Mutating a minibinder against a YtkA-like protein

The target is a YtkA-like domain-containing protein from Halobacteriovorax marinus.

Target sequence: MMKYLLLLSFTLLFSCGKSPLLNHETERNQSTQNQSALLSKLNFKNSELSLSIQWIKGPFSDASLENSFMIIVQDRNGNLSDIPNESEFYIWGWMPSMGHGTADDGYTERLSKGIYLQREFYFNMGGDWEINLELYKNNQSIDATKIRLDL

Starting binder: VFFFFRFSESEKRQYPRYRRELRRFFREEGIPGEAFRAVNALVVDGLPLGEREFREAFRAALAEYGVPFSERLYEAAAAFWRFLRRVLRR

In silico complex, binder last:
């Protein structure tokens, strides 16, 4: 019904994304709004784990720029802890106002006990985003949480 | 080409699973993320194409990155493409 506006906005976003916001001089790009929110504690309630998220690259709304973030997993005593045995992260972005996903959700690497890195995460436009973090075991979602951010 | 999708809650959960499956296959075959993103864009841009034309466009997109055609990769991409076509026709 309103399919025309979505793709047009997407095209303009690609054009605007060449700016080197990487130098972090503009107040909106890195530190003031979204990284503070991402440092807020998230919880996997069924697994009794807490998550701390810290951007390593980004967040960038430019579809040509890789985002990456560290996921620090701790048990209820604050000790680094792996996610449940034989489970894996299932991380995906969604834009509720526009009804679409990212350009690439990337993949999760385990660096060490309780330390995970999401790599090759690409947004495709600015606006309201959710990053859903799920744990999957035996092809079932066993835990979920989400981050909300504005880009 | 401009498309606007109205996903049901069930379809919204299916969307990332198609993406994840395709992304996993690309990673398992050591294919660069740029090629995956090009294919992901083709899945949307190719919605008006017929099946044969989509297959040919998929082969061409992979060839641009030096990736040989793979039936496994094609079937994953085509499944995602058919899913989006079903959502669009609703």
């Amino acid at each position: 019904m309103m399919k025309y506006l979505l793709l047009l906005s997407f095209t303009l976003l690609f054009s605007c994304g060449k700016s080197p916001l990487l130098n972090h001089e503009t107040e909106r790009n890195q530190s003031t709004q979204n990284q503070s929110a991402l440092l807020s504690k998230l919880n996997f309630k069924n697994s009794e784990l807490s998550l701390s998220i810290q951007w390593i690259k980004g967040p960038f709304s430019d579809a040509s720029l890789e985002n990456s973030f560290m996921i620090i997993v701790q048990d209820r005593n604050g000790n680094l802890s792996d996610i449940p045995n034989e489970s894996e992260f299932y991380i995906w972005g969604w834009m509720p106002s526009m009804g679409h996903g990212t350009a690439d959700d990337g993949y999760t690497e385990r660096l060490s006990k309780g330390i995970y890195l999401q790599r090759e995460f690409y947004f495709n436009m600015g606006g309201d985003w959710e990053i859903n973090l799920e744990l999957y075991k035996n092809n079932q979602s066993i835990d979920a949480t989400k981050i909300r951010l504005d880009l | 080409v401009f498309f606007f999708f109205r996903f049901s809650e069930s379809e919204k959960r299916q969307y990332p699973r198609y993406r994840r499956e395709l992304r996993r296959f690309f990673r398992e075959e050591g294919i660069p993320g740029e090629a995956f993103r090009a294919v992901n864009a083709l899945v949307v841009d190719g919605l008006p194409l017929g099946e044969r034309e989509f297959r040919e466009a998929f082969r061409a997109a992979l060839a641009e990155y030096g990736v040989p055609f793979s039936e496994r990769l094609y079937e994953a991409a085509a499944a995602f493409w058919r899913f989006l076509r079903r959502v669009l026709r609703r």

All structures here are computed, and each change in binding reflects a model's judgment of the predicted interface, not a measurement.

The first trial combines Phe2Tyr, Arg19Gln and Leu84Ile. Only Arg19, in helix 1, has steady contacts, hydrogen bonding to target Thr102 and Ala103 and forming a salt bridge with Asp105. The model finds the variant more likely to bind, and all three mutations are kept. Gln19 hydrogen bonds to target Thr102 and Asp105, suggesting that a neutral polar group suffices here.

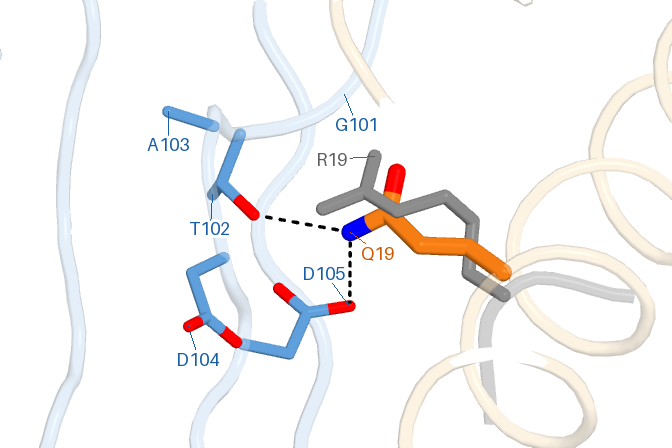
Arg19Gln beside target Thr102 and Asp105, with the old side chain gray, the new one orange and target residues blue. In every panel, a dashed line is a polar contact in that particular model; the discussion ignores those that don't recur across predictions.

Next come Phe7Leu, Pro16Val and Gln19Glu. Phe7 lies against target Trp94 and Gly99, Pro16 against Tyr90 and Trp92, and Gln19 bonds to Thr102 and Asp105. Predicted binding becomes less likely. The binder shifts, Leu7 loses target Gly99, and Glu19 sits near Asp105, where like charges probably repel.

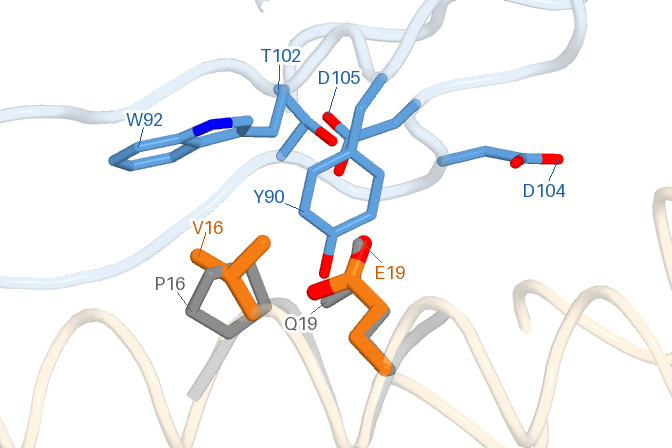
Gln19Glu and Pro16Val with target Tyr90, Trp92 and Asp105.

Trial 3 makes Tyr15Leu, Arg17Val and Gly33Lys. Tyr15 rests on target Trp94 and Gly101, Arg17 hydrogen bonds to Tyr90 and Tyr136, and Gly33 grazes Asp104 and Glu120. This variant is far less likely to bind, and the model cannot place it reliably. Losing the aromatic ring or crowding the glycine's space could be responsible.

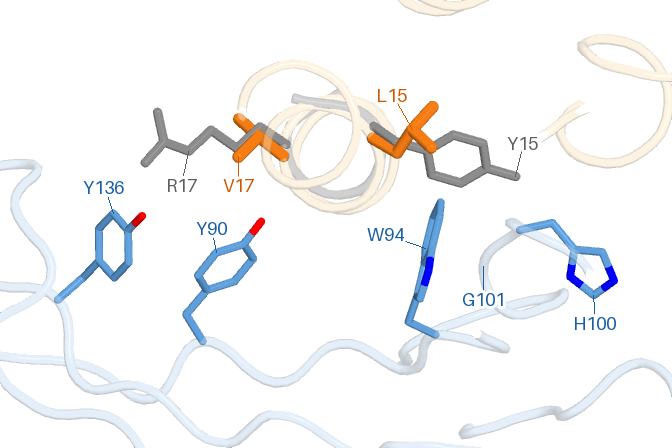
Tyr15Leu and Arg17Val with target Tyr90, Trp94 and Tyr136.

Arg13Val and Phe36Ile alter a residue that brushes target Tyr90 and a helix 2 residue lying against Asp104. The predicted chance of binding falls sharply, with no dependable pose. Both replacements branch close to the backbone, which may strain the helices.

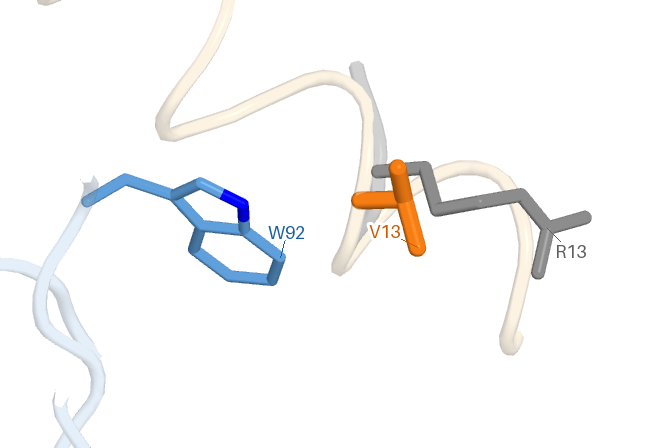
Arg13Val near target Trp92.

Trial 5 tests Lys12Asn, Arg13Lys and Arg27His. Lys12 lies along target Trp92 and Trp94 and pairs with Glu130, Arg13 brushes Tyr90, and Arg27 leans on Tyr107. By the model, binding is less likely. In a shifted pose, Asn12 retains only target Trp94 and His27 has no steady partner, so the shorter side chains may lack reach.

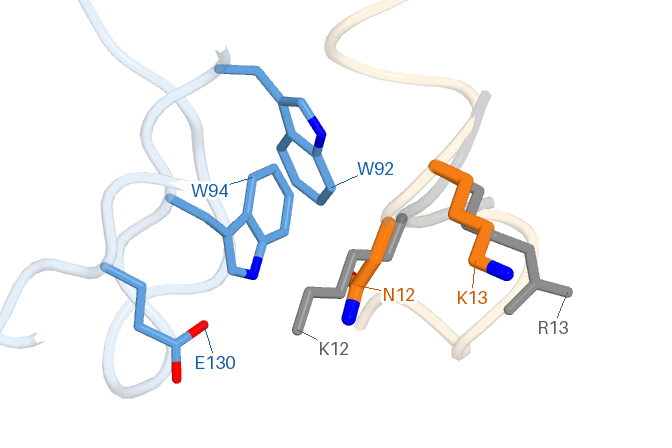
Lys12Asn and Arg13Lys with target Trp92, Trp94 and Glu130.

Arg13Glu and Phe36Met revisit the positions beside target Tyr90 and Asp104. The model rates binding far less likely. Met36 still meets target Asp104, but Glu13 has no lasting contact and Gln19 loses its bond to Asp105. An added negative charge may suit this acidic surface poorly, though the lost ring could also matter.

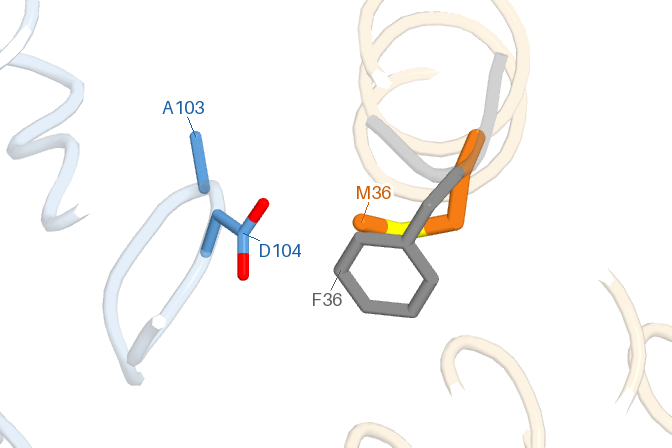
Phe36Met beside target Ala103 and Asp104.

Trial 7 introduces Pro16Glu, Arg23Glu and Asn40Leu. Pro16 touches target Tyr90 and Trp92, Arg23 forms salt bridges with Asp104 and Glu120, and Asn40 bonds to the Ala103 backbone. The result is much less likely to bind in the prediction. The binder adopts a different pose, skimming target Leu8 and Leu13. Reversing the charge at 23 plausibly helps drive it from the original site.

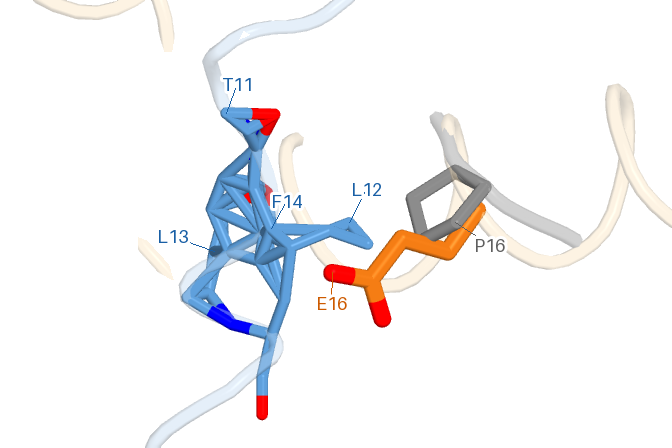
Pro16Glu near target Leu13 and Phe14, with the old binder laid onto the new pose.

Arg23Phe and Arg27Ala replace the arginines that meet target Asp104, Glu120 and Tyr107. Binding becomes far less likely by the model, which finds no convincing placement. Phenylalanine cannot form salt bridges, and their loss is the likelier cause.

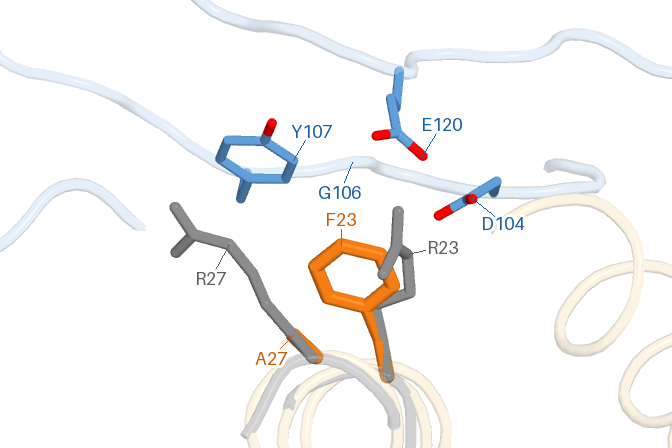
Arg23Phe and Arg27Ala with target Asp104, Tyr107 and Glu120.

Trial 9 combines Tyr15Leu, Arg20Ser and Arg37Phe. Tyr15 covers target Trp94 and Gly101, Arg20 engages Glu88, Phe89 and Tyr90, and Arg37 engages Asp104, Glu120 and Tyr122. The modelled likelihood of binding drops steeply, leaving the pose uncertain. So many interactions are removed that no single mutation can be blamed.

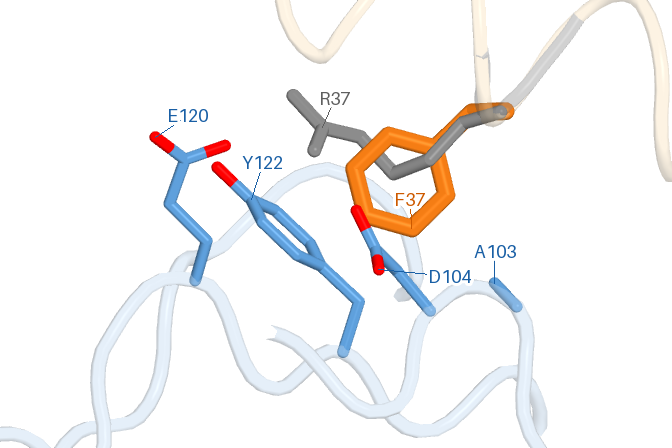
Arg37Phe with target Asp104, Glu120 and Tyr122.

Tyr15Asn and Gly33Arg change the ring on target Trp94 and the glycine near Asp104 and Glu120. The model considers this pair far less likely to bind and settles on no pose. Every replacement of Tyr15 has had this result, hinting that its ring matters, though each came with other mutations.

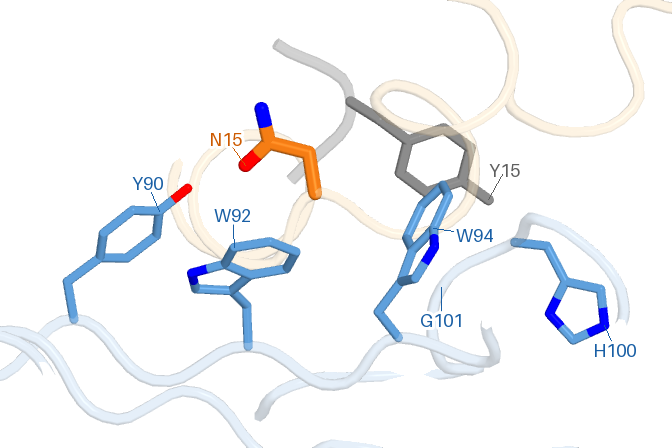
Tyr15Asn with target Trp94, His100 and Gly101.

Trial 11 makes Gln19Arg and Val44Pro. Gln19 bonds to target Thr102 and Asp105, while Val44, in helix 2, has no steady contact. Predicted binding is much less likely. Arg19 regains its salt bridge, yet the binder shifts. Proline may distort the helix, although the returning arginine could contribute.

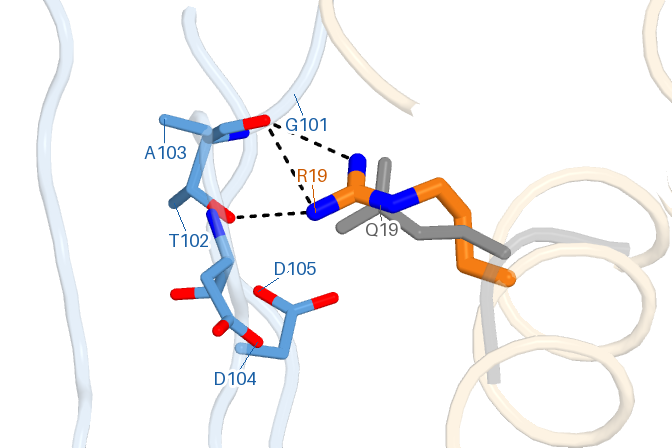
Gln19Arg beside target Thr102 and Asp105.

Pro16Glu and Phe36Pro alter the contacts with target Tyr90, Trp92 and Asp104. The variant comes out far less likely to bind, with no trustworthy modelled pose. A charge against aromatic rings and a proline within helix 2 are both plausible causes.

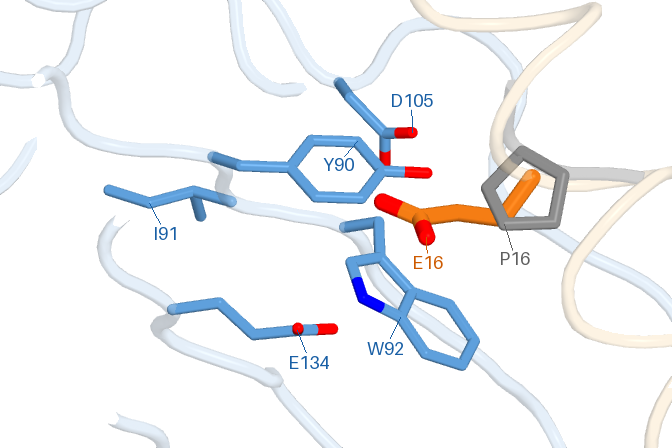
Pro16Glu with target Tyr90 and Trp92.

Trial 13 pairs Arg17Phe with Arg27His. Arg17 hydrogen bonds to target Tyr90 and Tyr136, and Arg27 leans on Tyr107. The model finds binding about as likely as before, and the best design so far stands. Phe17 preserves the backbone bond to target Tyr90, while the Tyr136 and Tyr107 contacts vanish. Neither arginine side chain seems essential.

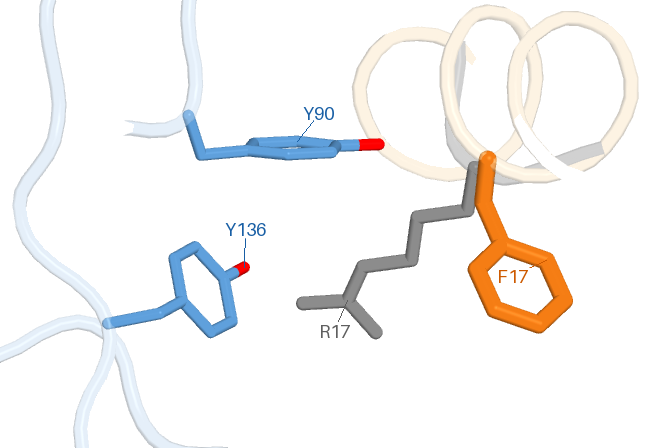
Arg17Phe with target Tyr90 and Tyr136.

Next are Phe3Tyr, Arg20Glu and Gly33Ser. Phe3 grazes target Gly99, Arg20 pairs with Glu88 and contacts Phe89 and Tyr90, and Gly33 lies near Asp104 and Glu120. This version is less likely to bind, by the model. The pose shifts and Glu20 only brushes target Tyr90, probably because attraction to Glu88 has become repulsion.

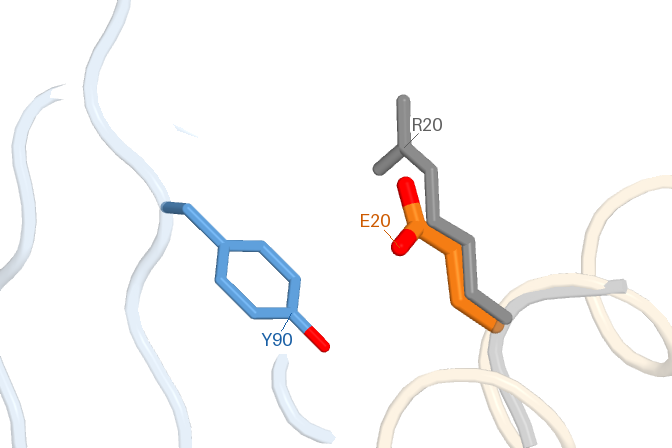
Arg20Glu beside target Tyr90.

Trial 15 makes Phe4Lys and Pro16Ala. Phe4, in the opening loop, has no steady partner, and Pro16 touches target Tyr90 and Trp92. The model judges binding more likely, and both mutations join the best design so far. Lys4 meets target Ser97, and Phe3 gains a backbone hydrogen bond with Met98. Ala16 rests on target Trp92, as Arg13 now does. A better seated loop or a more regular helix could explain the gain.

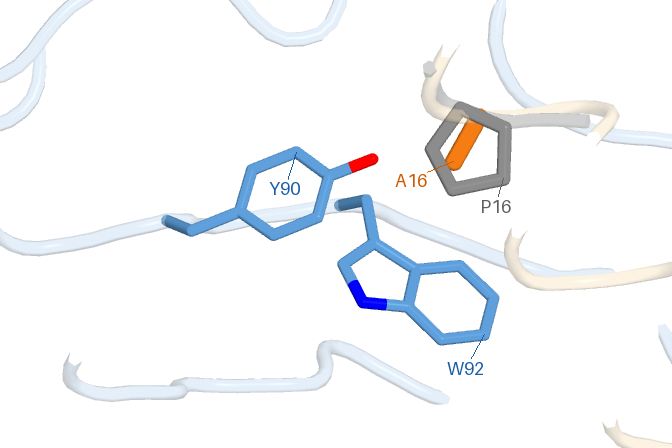
Pro16Ala with target Tyr90 and Trp92.

Ala35Val, Val44Gln and Gly46Ala change helix 2 positions without steady target contacts. The predicted chance of binding is essentially unchanged, and none is kept. Gln44 merely grazes target His100 and Thr102, apparently too lightly to matter.

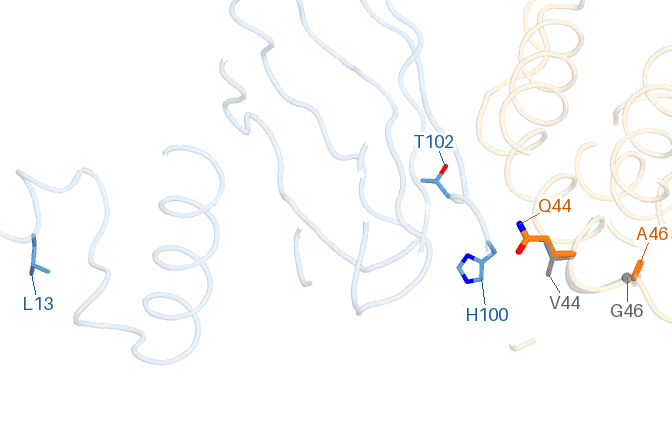
Val44Gln and Gly46Ala with target Leu13, His100 and Thr102.

Trial 17 tests Phe3Pro and Phe5Leu. Phe3 bonds to the target Met98 backbone and touches Gly99, whereas Phe5 has no steady contact. Binding is about equally likely by the model, so neither is kept. The pose shifts and the contacts of residues 3 and 4 disappear, which suggests that they are dispensable.

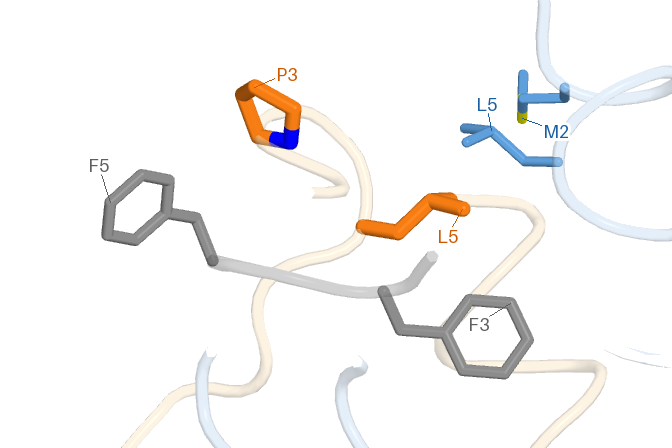
Phe3Pro and Phe5Leu with target Met2 and Leu5, the old binder laid onto the new pose.

The overall best comes from trial 15 and carries Phe2Tyr, Phe4Lys, Pro16Ala, Arg19Gln and Leu84Ile. The model is confident in its interface and finds it far more likely to bind than the starting design.

Final binder: VYFKFRFSESEKRQYARYQRELRRFFREEGIPGEAFRAVNALVVDGLPLGEREFREAFRAALAEYGVPFSERLYEAAAAFWRFIRRVLRR

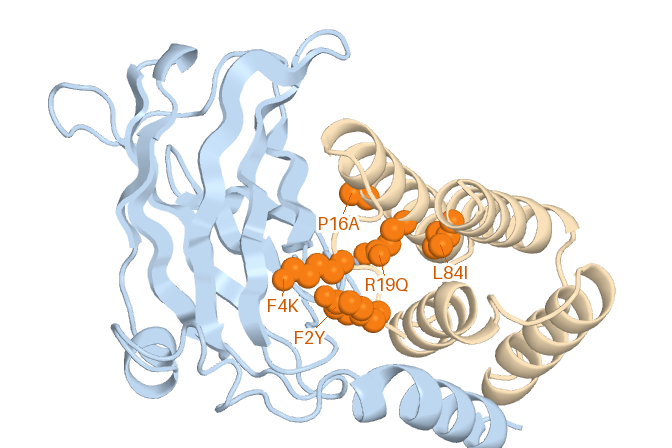
The final complex, with the target pale blue, the binder pale orange and the mutated side chains as orange spheres.

Because mutations were tested in groups, the preferences at single positions are inferences. Against the target's aromatic strands, at Tyr90, Trp92 and Trp94, the predictions favor a binder with rings at 7 and 15, long positive side chains at 12 and 13, and a small alanine at 16. Along the target loop from Thr102 to Asp105, they favor neutral hydrogen bonding groups, Gln19 and Asn40, with Phe36 lying against Asp104. They also favor keeping binder Arg23 and Arg37 at the acidic patch around Asp104 and Glu120, and Arg20 beside Tyr90 and Glu88.

Binder positions 3, 5, 17, 27, 35 and 46 appear more forgiving. The predictions argue against glutamate on the binding face, new prolines in helix 2, and stripping away the central rings and arginines.